The starting design is a 119-residue nanobody against a C-type lysozyme inhibitor domain-containing protein from Alphaproteobacteria. Its three CDR loops lie across the target's strands and neighbouring loops. All structures and binding outcomes here are computed predictions, not assay results.

Target sequence: MKRVLIGLVAALSVAACDKPKESNAIIRTCGDYDVEITLSDTGDTINATINGDAATLNHAISASGARYVGVLNDTDVTLWNKGEDWTLFLGDDDTAVAIECVAK

Starting nanobody: QVKLQESGGGLVQPGGSLRLSCASSVPIFSNYYIGWYRQAPGKQRELVAGILNERLITYADSVKGRFTISRDDAKNTVFLQMNSLTTEDTAVYYCNAERVFGSSGAQYWGQGTQVTVSS

This is the structural model for those sequences.
């Protein structure tokens, strides 16, 4: 088997090319929170990581932008998107306020 | 129930100015996106300007540099200052308040105020 080394070339090239460089994640800082957002292919949900804690947020109808709602650690969470801007809301009463998100 | 009332529309010559007001029956500005929309005959309603807070303000490209949205929290009122008006700005202007958080979003629309730019 003089040409078994051919298999090594394929293995090496695959391993080197599989680095996860194609993240579709949106990265934001929202006040004291680090937020990473990945939109689903269908647009029905997003996956949000907020200071390392993950939640799936569901798209809700919004006239002025895109609103995504869910729960993280028993706290209601909303991420609202308009154009390039994202806004974080934590809480479910009248005291929840907008937390502006900025790109890193 | 939030009730919105627009005022300040009217007839103005090209190059003129108008200031629209949207008064709310209750304090809403910290929790709502307030938008001015307009609709000309035969066209879809479009966002002209919107405000969540002083750091998140949006303008349609067609009005940037001519229109300024602002708010007065003490009066529960949002304003649209419209300068350098053209005939293309002729429309009914509507105020909208949308609660943009929580699972049960709420929207409130005013009845509209006519703006007519004509010589």

Numbering is sequential along each chain, not by an antibody scheme. Binder Tyr33, Leu52, Leu56 and Val100 gather around target Trp80, while binder Arg55 forms a salt bridge with target Glu100. Each candidate is compared with the parent, the best design so far.

## Leucine 56 to tyrosine

Problem: Binder Leu56, in CDR2, rests against target Trp80 and Asp85. Does tyrosine here make the nanobody a less effective binder?

Solution: Yes, it is predicted to be less effective, so the parent stays. Tyrosine adds target Lys82, but binder Arg55 stops packing against target Glu100. The ring may crowd CDR2.

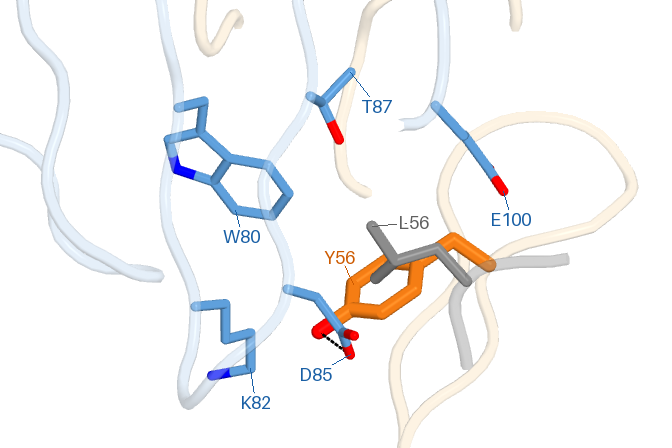
Leucine 56 to tyrosine near target Trp80, Lys82 and Asp85, with the old side chain gray, the new orange and the target blue. Here and below, any dashes link polar atoms that lie close in one sampled model; the description keeps to bonds found in a majority of the models.

## Glutamate 98 to tryptophan

Problem: Binder Glu98, in CDR3, hydrogen-bonds to target Ser62, Ser64 and the backbone of Ala63 and Ser64. Does the tryptophan variant lose affinity?

Solution: Yes, predicted affinity falls, and Glu98 stays. Tryptophan touches that loop and reaches target Arg67 and Trp80, but the extra packing apparently cannot replace the hydrogen bonds.

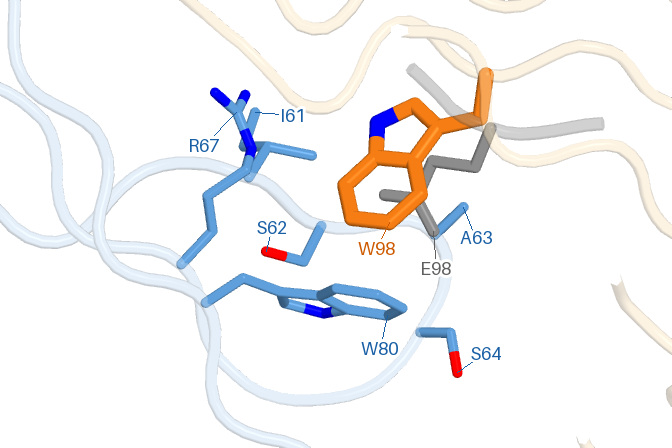
Glutamate 98 to tryptophan beside target Ser62, Ala63, Ser64, Arg67 and Trp80.

## Tyrosine 33 to asparagine

Problem: Binder Tyr33, in CDR1, lies against target Ser64, Trp80 and Lys82. How does asparagine here affect binding?

Solution: Neutral, as modelled, so Tyr33 remains. Asparagine keeps only Trp80, and binder Glu98 loses its bonds to the serine side chains. New bonds from binder Asn31 and Tyr37 to the target backbone may compensate.

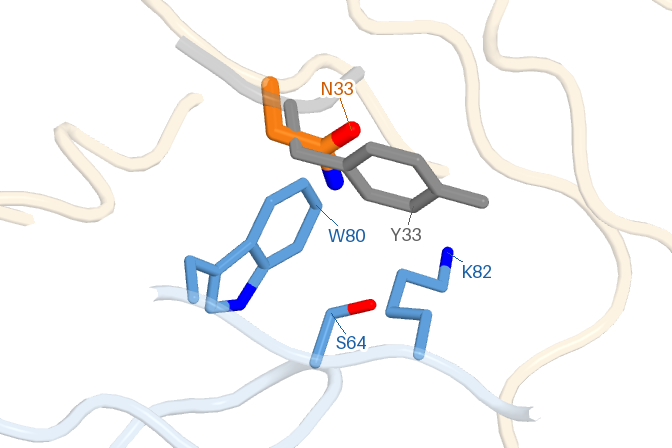
Tyrosine 33 to asparagine near target Ser64, Trp80 and Lys82.

## Leucine 56 to phenylalanine

Problem: Binder Leu56 touches target Trp80 and Asp85. In deciding what to keep, should we expect phenylalanine here to bind worse than the parent?

Solution: Yes, it is expected to bind worse and is dropped. Its contacts match leucine's and do not explain the loss, though both aromatics now seem ill-suited here.

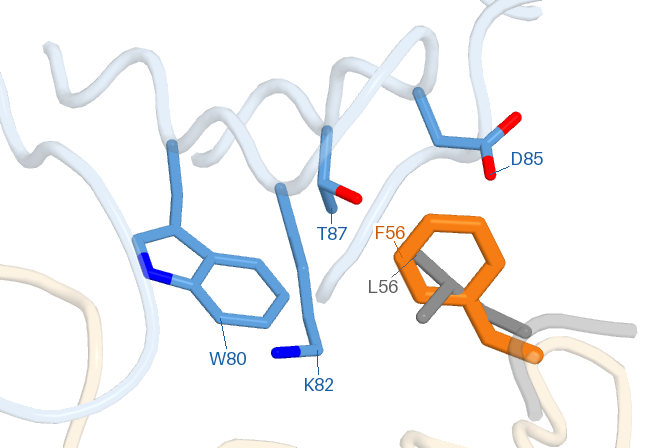
Leucine 56 to phenylalanine beside target Trp80 and Asp85.

## Glycine 102 to glutamine

Problem: The backbone of binder Gly102, in CDR3, hydrogen-bonds to target Arg67 and Thr78. Does glutamine make the binder less effective?

Solution: Yes, far less by prediction, so glycine stays. No reliable bound arrangement emerges. This close backbone approach may need glycine's flexibility or leave no room for glutamine.

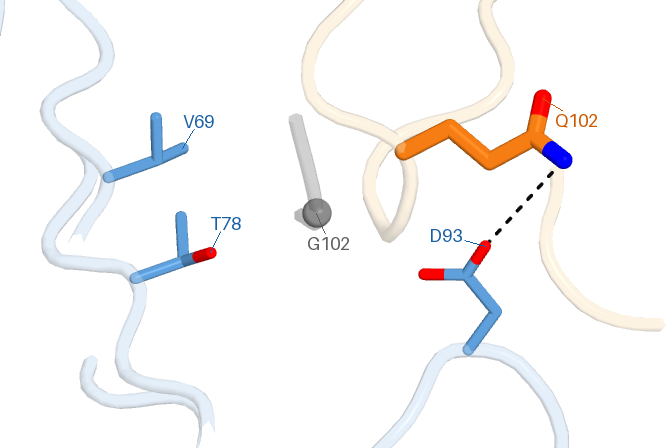
Glycine 102 to glutamine near target Val69, Thr78 and Asp93.

## Isoleucine 28 to arginine

Problem: Binder Ile28, in CDR1, has no lasting contact with the target. Does the arginine variant lose affinity?

Solution: No, it gains predicted affinity and becomes the parent. Arginine meets target Thr95 and hydrogen-bonds to the Ala96 backbone, as binder Asn31 now does too. The longer side chain probably brings this loop within reach.

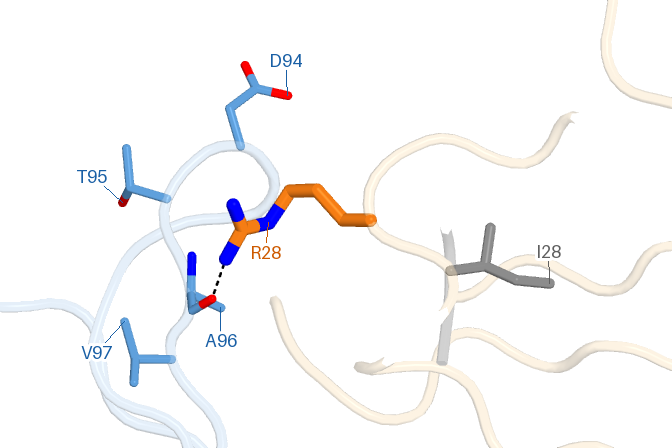
Isoleucine 28 to arginine by target Asp94, Thr95 and Ala96, with the old binder overlaid on the new pose.

## Serine 30 to arginine

Problem: Binder Ser30, in CDR1, makes no consistent target contact. What does arginine here do to binding?

Solution: The computed effect is neutral, and Ser30 stays. Arginine finds no steady partner either, which probably explains the tie.

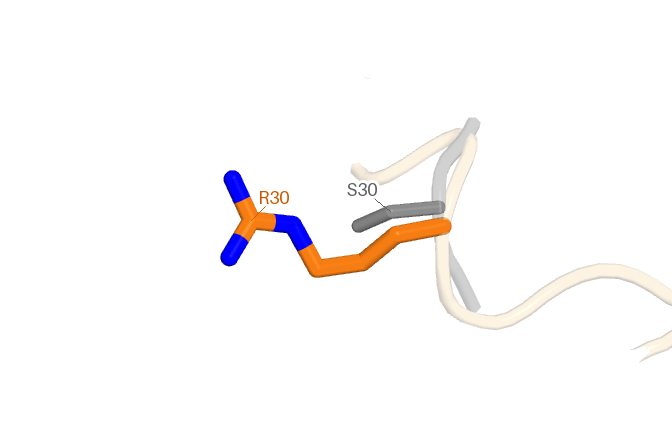
Serine 30 to arginine, with no target residue near enough to draw.

## Arginine 28 to tyrosine

Problem: Binder Arg28 touches target Thr95 and bonds to the Ala96 backbone. Should tyrosine here bind worse than the parent?

Solution: No, it is predicted to bind about the same, and arginine is kept. Tyrosine leans on target Asp94, while binder Arg99 gains packing against target Asp93. Reaching the loop may matter more than positive charge.

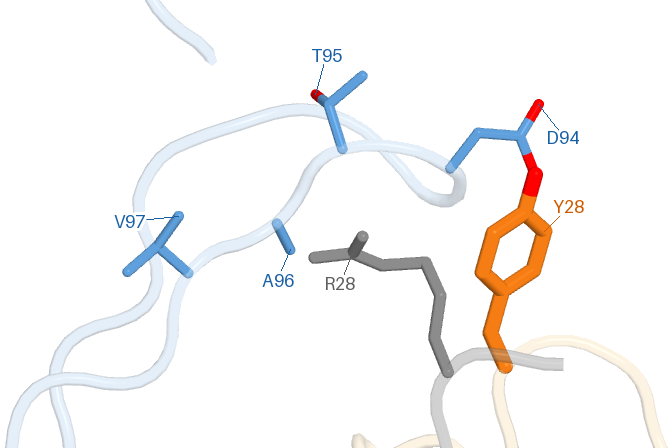
Arginine 28 to tyrosine beside target Asp94, Thr95 and Ala96.

## Serine 104 to aspartate

Problem: Binder Ser104, in CDR3, only grazes target Arg67 and Asp93. Does aspartate make the binder less effective?

Solution: No, it is modelled as equally effective, and the parent stands. Aspartate just brushes Arg67 without forming a salt bridge, perhaps sitting too far out to matter.

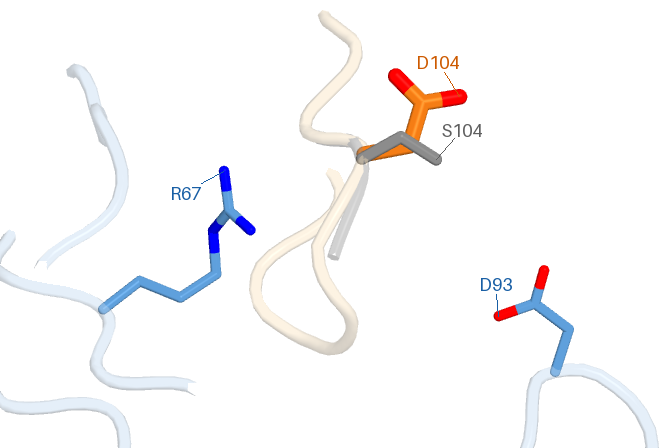
Serine 104 to aspartate near target Arg67 and Asp93.

## Leucine 56 to valine

Problem: In this parent, binder Leu56 contacts only target Asp85. Does the valine variant lose affinity?

Solution: No, predicted affinity is preserved, and leucine stays. Valine keeps the Asp85 contact, suggesting that a small aliphatic side chain suffices.

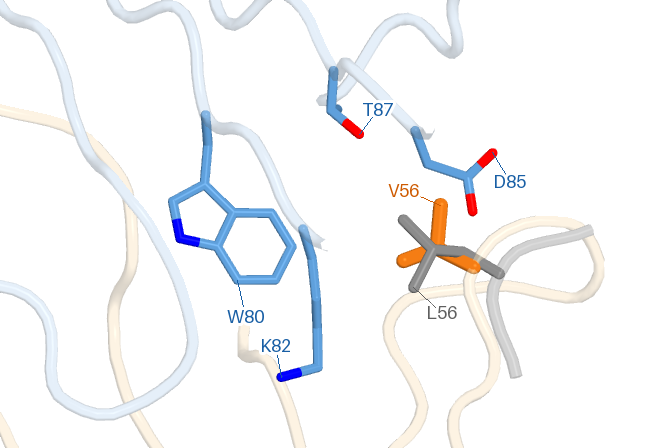
Leucine 56 to valine near target Trp80 and Asp85.

## Leucine 52 to methionine

Problem: Binder Leu52, in CDR2, sits against target Trp80 and Thr87. What is methionine's effect on binding?

Solution: Positive, by prediction, making this the parent. Methionine keeps Trp80 and trades Thr87 for Phe89, its flexible, sulfur-bearing chain probably fitting both rings. Binder Asn31 also bonds to the target Ala98 backbone, and binder Leu56 reaches target Lys82.

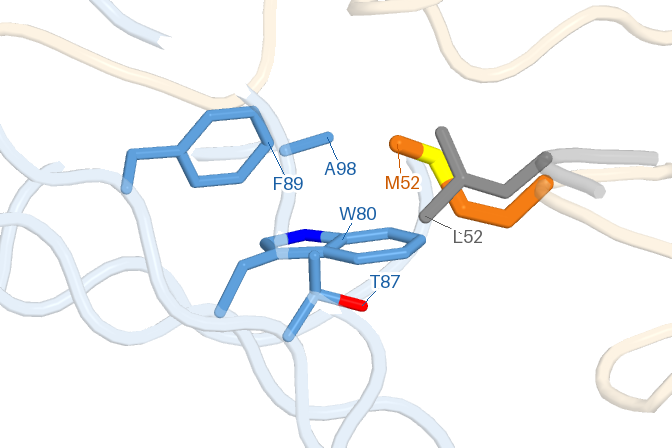
Leucine 52 to methionine among target Trp80, Thr87 and Phe89.

## Asparagine 31 to tyrosine

Problem: Binder Asn31, in CDR1, touches target Phe89 and bonds to the backbone of Ala96 and Ala98. Should tyrosine here bind worse than the parent?

Solution: Yes, the prediction is worse, so asparagine stays. Tyrosine keeps Phe89 and the Ala96 bond but loses Ala98. Binder Arg28 exchanges two backbone bonds for a salt bridge with target Asp94. The bulky ring probably disturbs this network.

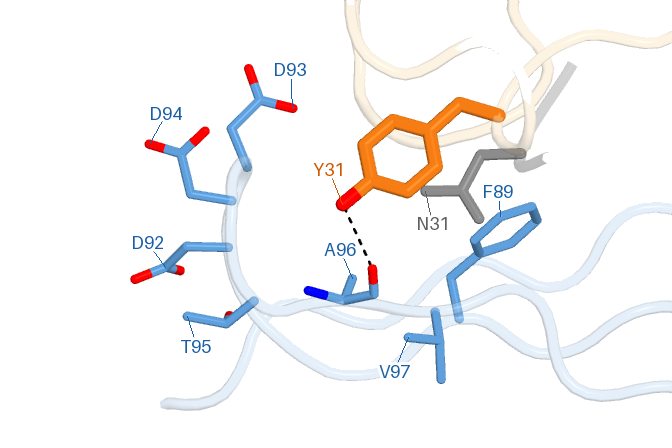
Asparagine 31 to tyrosine by target Phe89, Asp94 and Ala96.

## Methionine 52 to valine

Problem: Binder Met52 spans target Trp80 and Phe89. Does valine make the binder less effective?

Solution: Yes, it is predicted to be far less effective, and methionine stays. Valine hardly reaches target Trp80 and Thr87, while binder Asn31, Asn53 and Leu56 each lose a contact. It seems too short to fill the space.

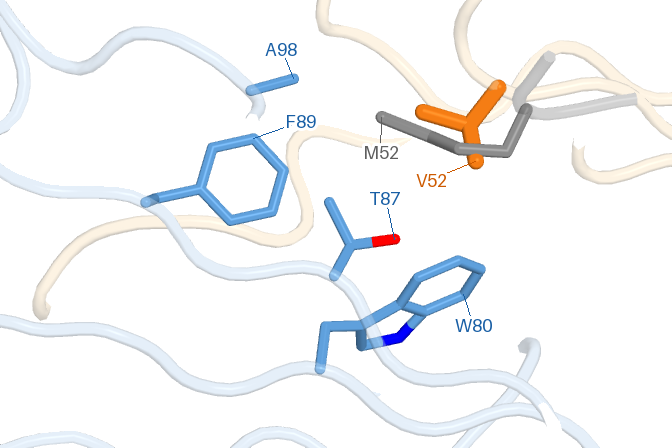
Methionine 52 to valine among target Trp80, Thr87 and Phe89.

## Arginine 99 to lysine and serine 104 to valine

Problem: In CDR3, binder Arg99 forms a salt bridge with target Asp93, and binder Ser104 skims target Arg67. Does the double variant, with lysine 99 and valine 104, lose affinity?

Solution: No, computed affinity rises, and both substitutions enter the parent. Lysine keeps the salt bridge and adds packing against Asp93, valine still skims Arg67, and the binder Ser103 backbone now bonds to Arg67. CDR3 may sit more snugly, but neither substitution can be credited alone.

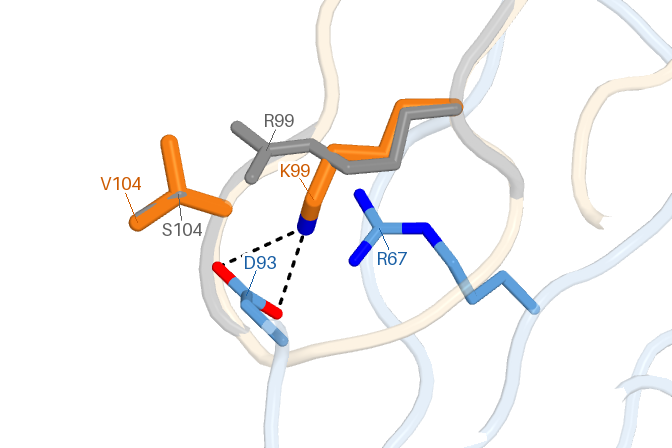
Arginine 99 to lysine and serine 104 to valine near target Arg67 and Asp93.

## Glutamate 98 to serine

Problem: Binder Glu98 now bonds to the target Ser64 side chain and the backbone of Ala63 and Ser64. How does serine here affect binding?

Solution: The modelled effect is negative, so glutamate stays. Serine scarcely meets Ala63, and binder Ser103 loses its bond to target Arg67. Though polar, serine is probably too short to anchor the loop.

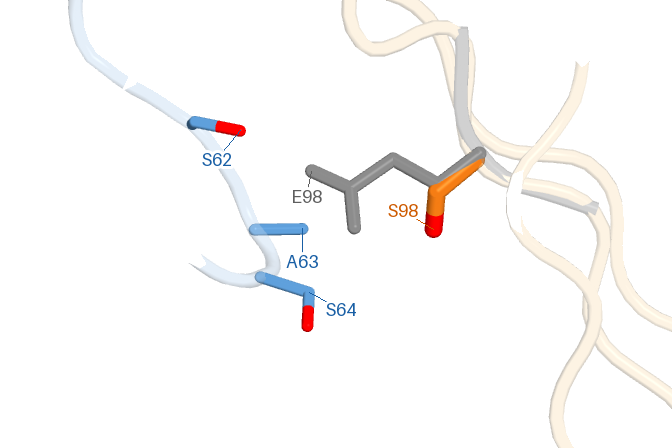
Glutamate 98 to serine beside target Ser62, Ala63 and Ser64.

## Leucine 56 to valine in the current parent

Problem: Binder Leu56 now touches target Trp80, Lys82 and Asp85. Should valine bind worse in this setting?

Solution: No, it is expected to bind about the same, and leucine remains. Valine retains only Asp85, suggesting that the other two contacts add little.

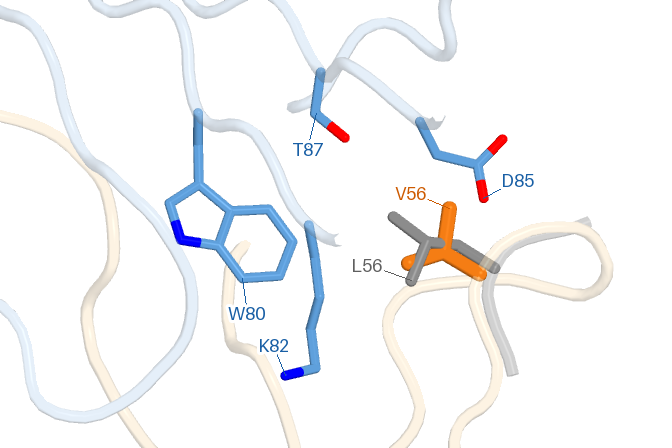
Leucine 56 to valine near target Trp80, Lys82 and Asp85.

## Glutamate 98 to leucine

Problem: Binder Glu98 holds target Ala63 and Ser64 through packing and hydrogen bonds. Does leucine make the binder less effective?

Solution: Yes, predicted binding is far weaker, and glutamate stays. Leucine merely touches Ser64. Like tryptophan and serine, it makes none of glutamate's hydrogen bonds, the likely shared cause of these losses.

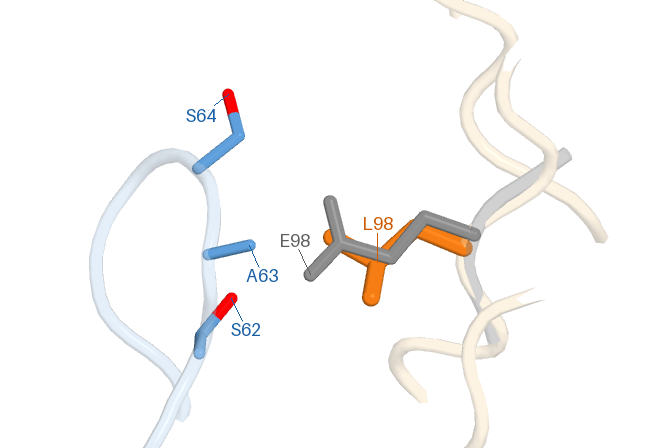
Glutamate 98 to leucine beside target Ser62, Ala63 and Ser64.

## What the target wants

The best design combines isoleucine 28 to arginine, leucine 52 to methionine, arginine 99 to lysine and serine 104 to valine. It is predicted to bind far better than the start, with a confidently modelled interface.

Final nanobody: QVKLQESGGGLVQPGGSLRLSCASSVPRFSNYYIGWYRQAPGKQRELVAGIMNERLITYADSVKGRFTISRDDAKNTVFLQMNSLTTEDTAVYYCNAEKVFGSVGAQYWGQGTQVTVSS

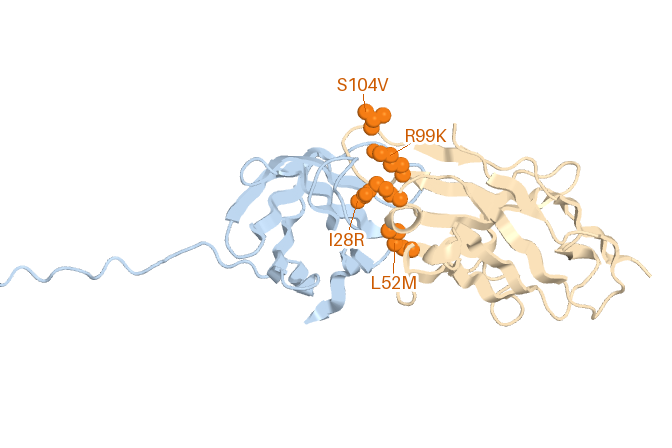
The final complex, target pale blue and binder pale orange, with side chains that differ from the start as orange spheres.

The predictions favor hydrophobic cover for target Trp80 and Phe89, supplied by a long, flexible methionine at binder position 52 alongside Val100 and Phe101. Around this centre, they favor hydrogen bonds: binder Glu98 to target Ala63 and Ser64, binder Gly102 to target Arg67 and Thr78, and binder Asn31 to the backbone of target Ala96 and Ala98.

Binder position 28 does well with arginine or tyrosine reaching the loop around target Asp94. Binder Arg55 and Lys99 pair with target Glu100 and Asp93, though neither charge was removed to test it. Binder positions 30, 33 and 104 tolerate the changes tried.

On the binder, the predictions argue against aromatics at 56, tyrosine at 31, a short side chain at 52, and giving up Glu98 or Gly102.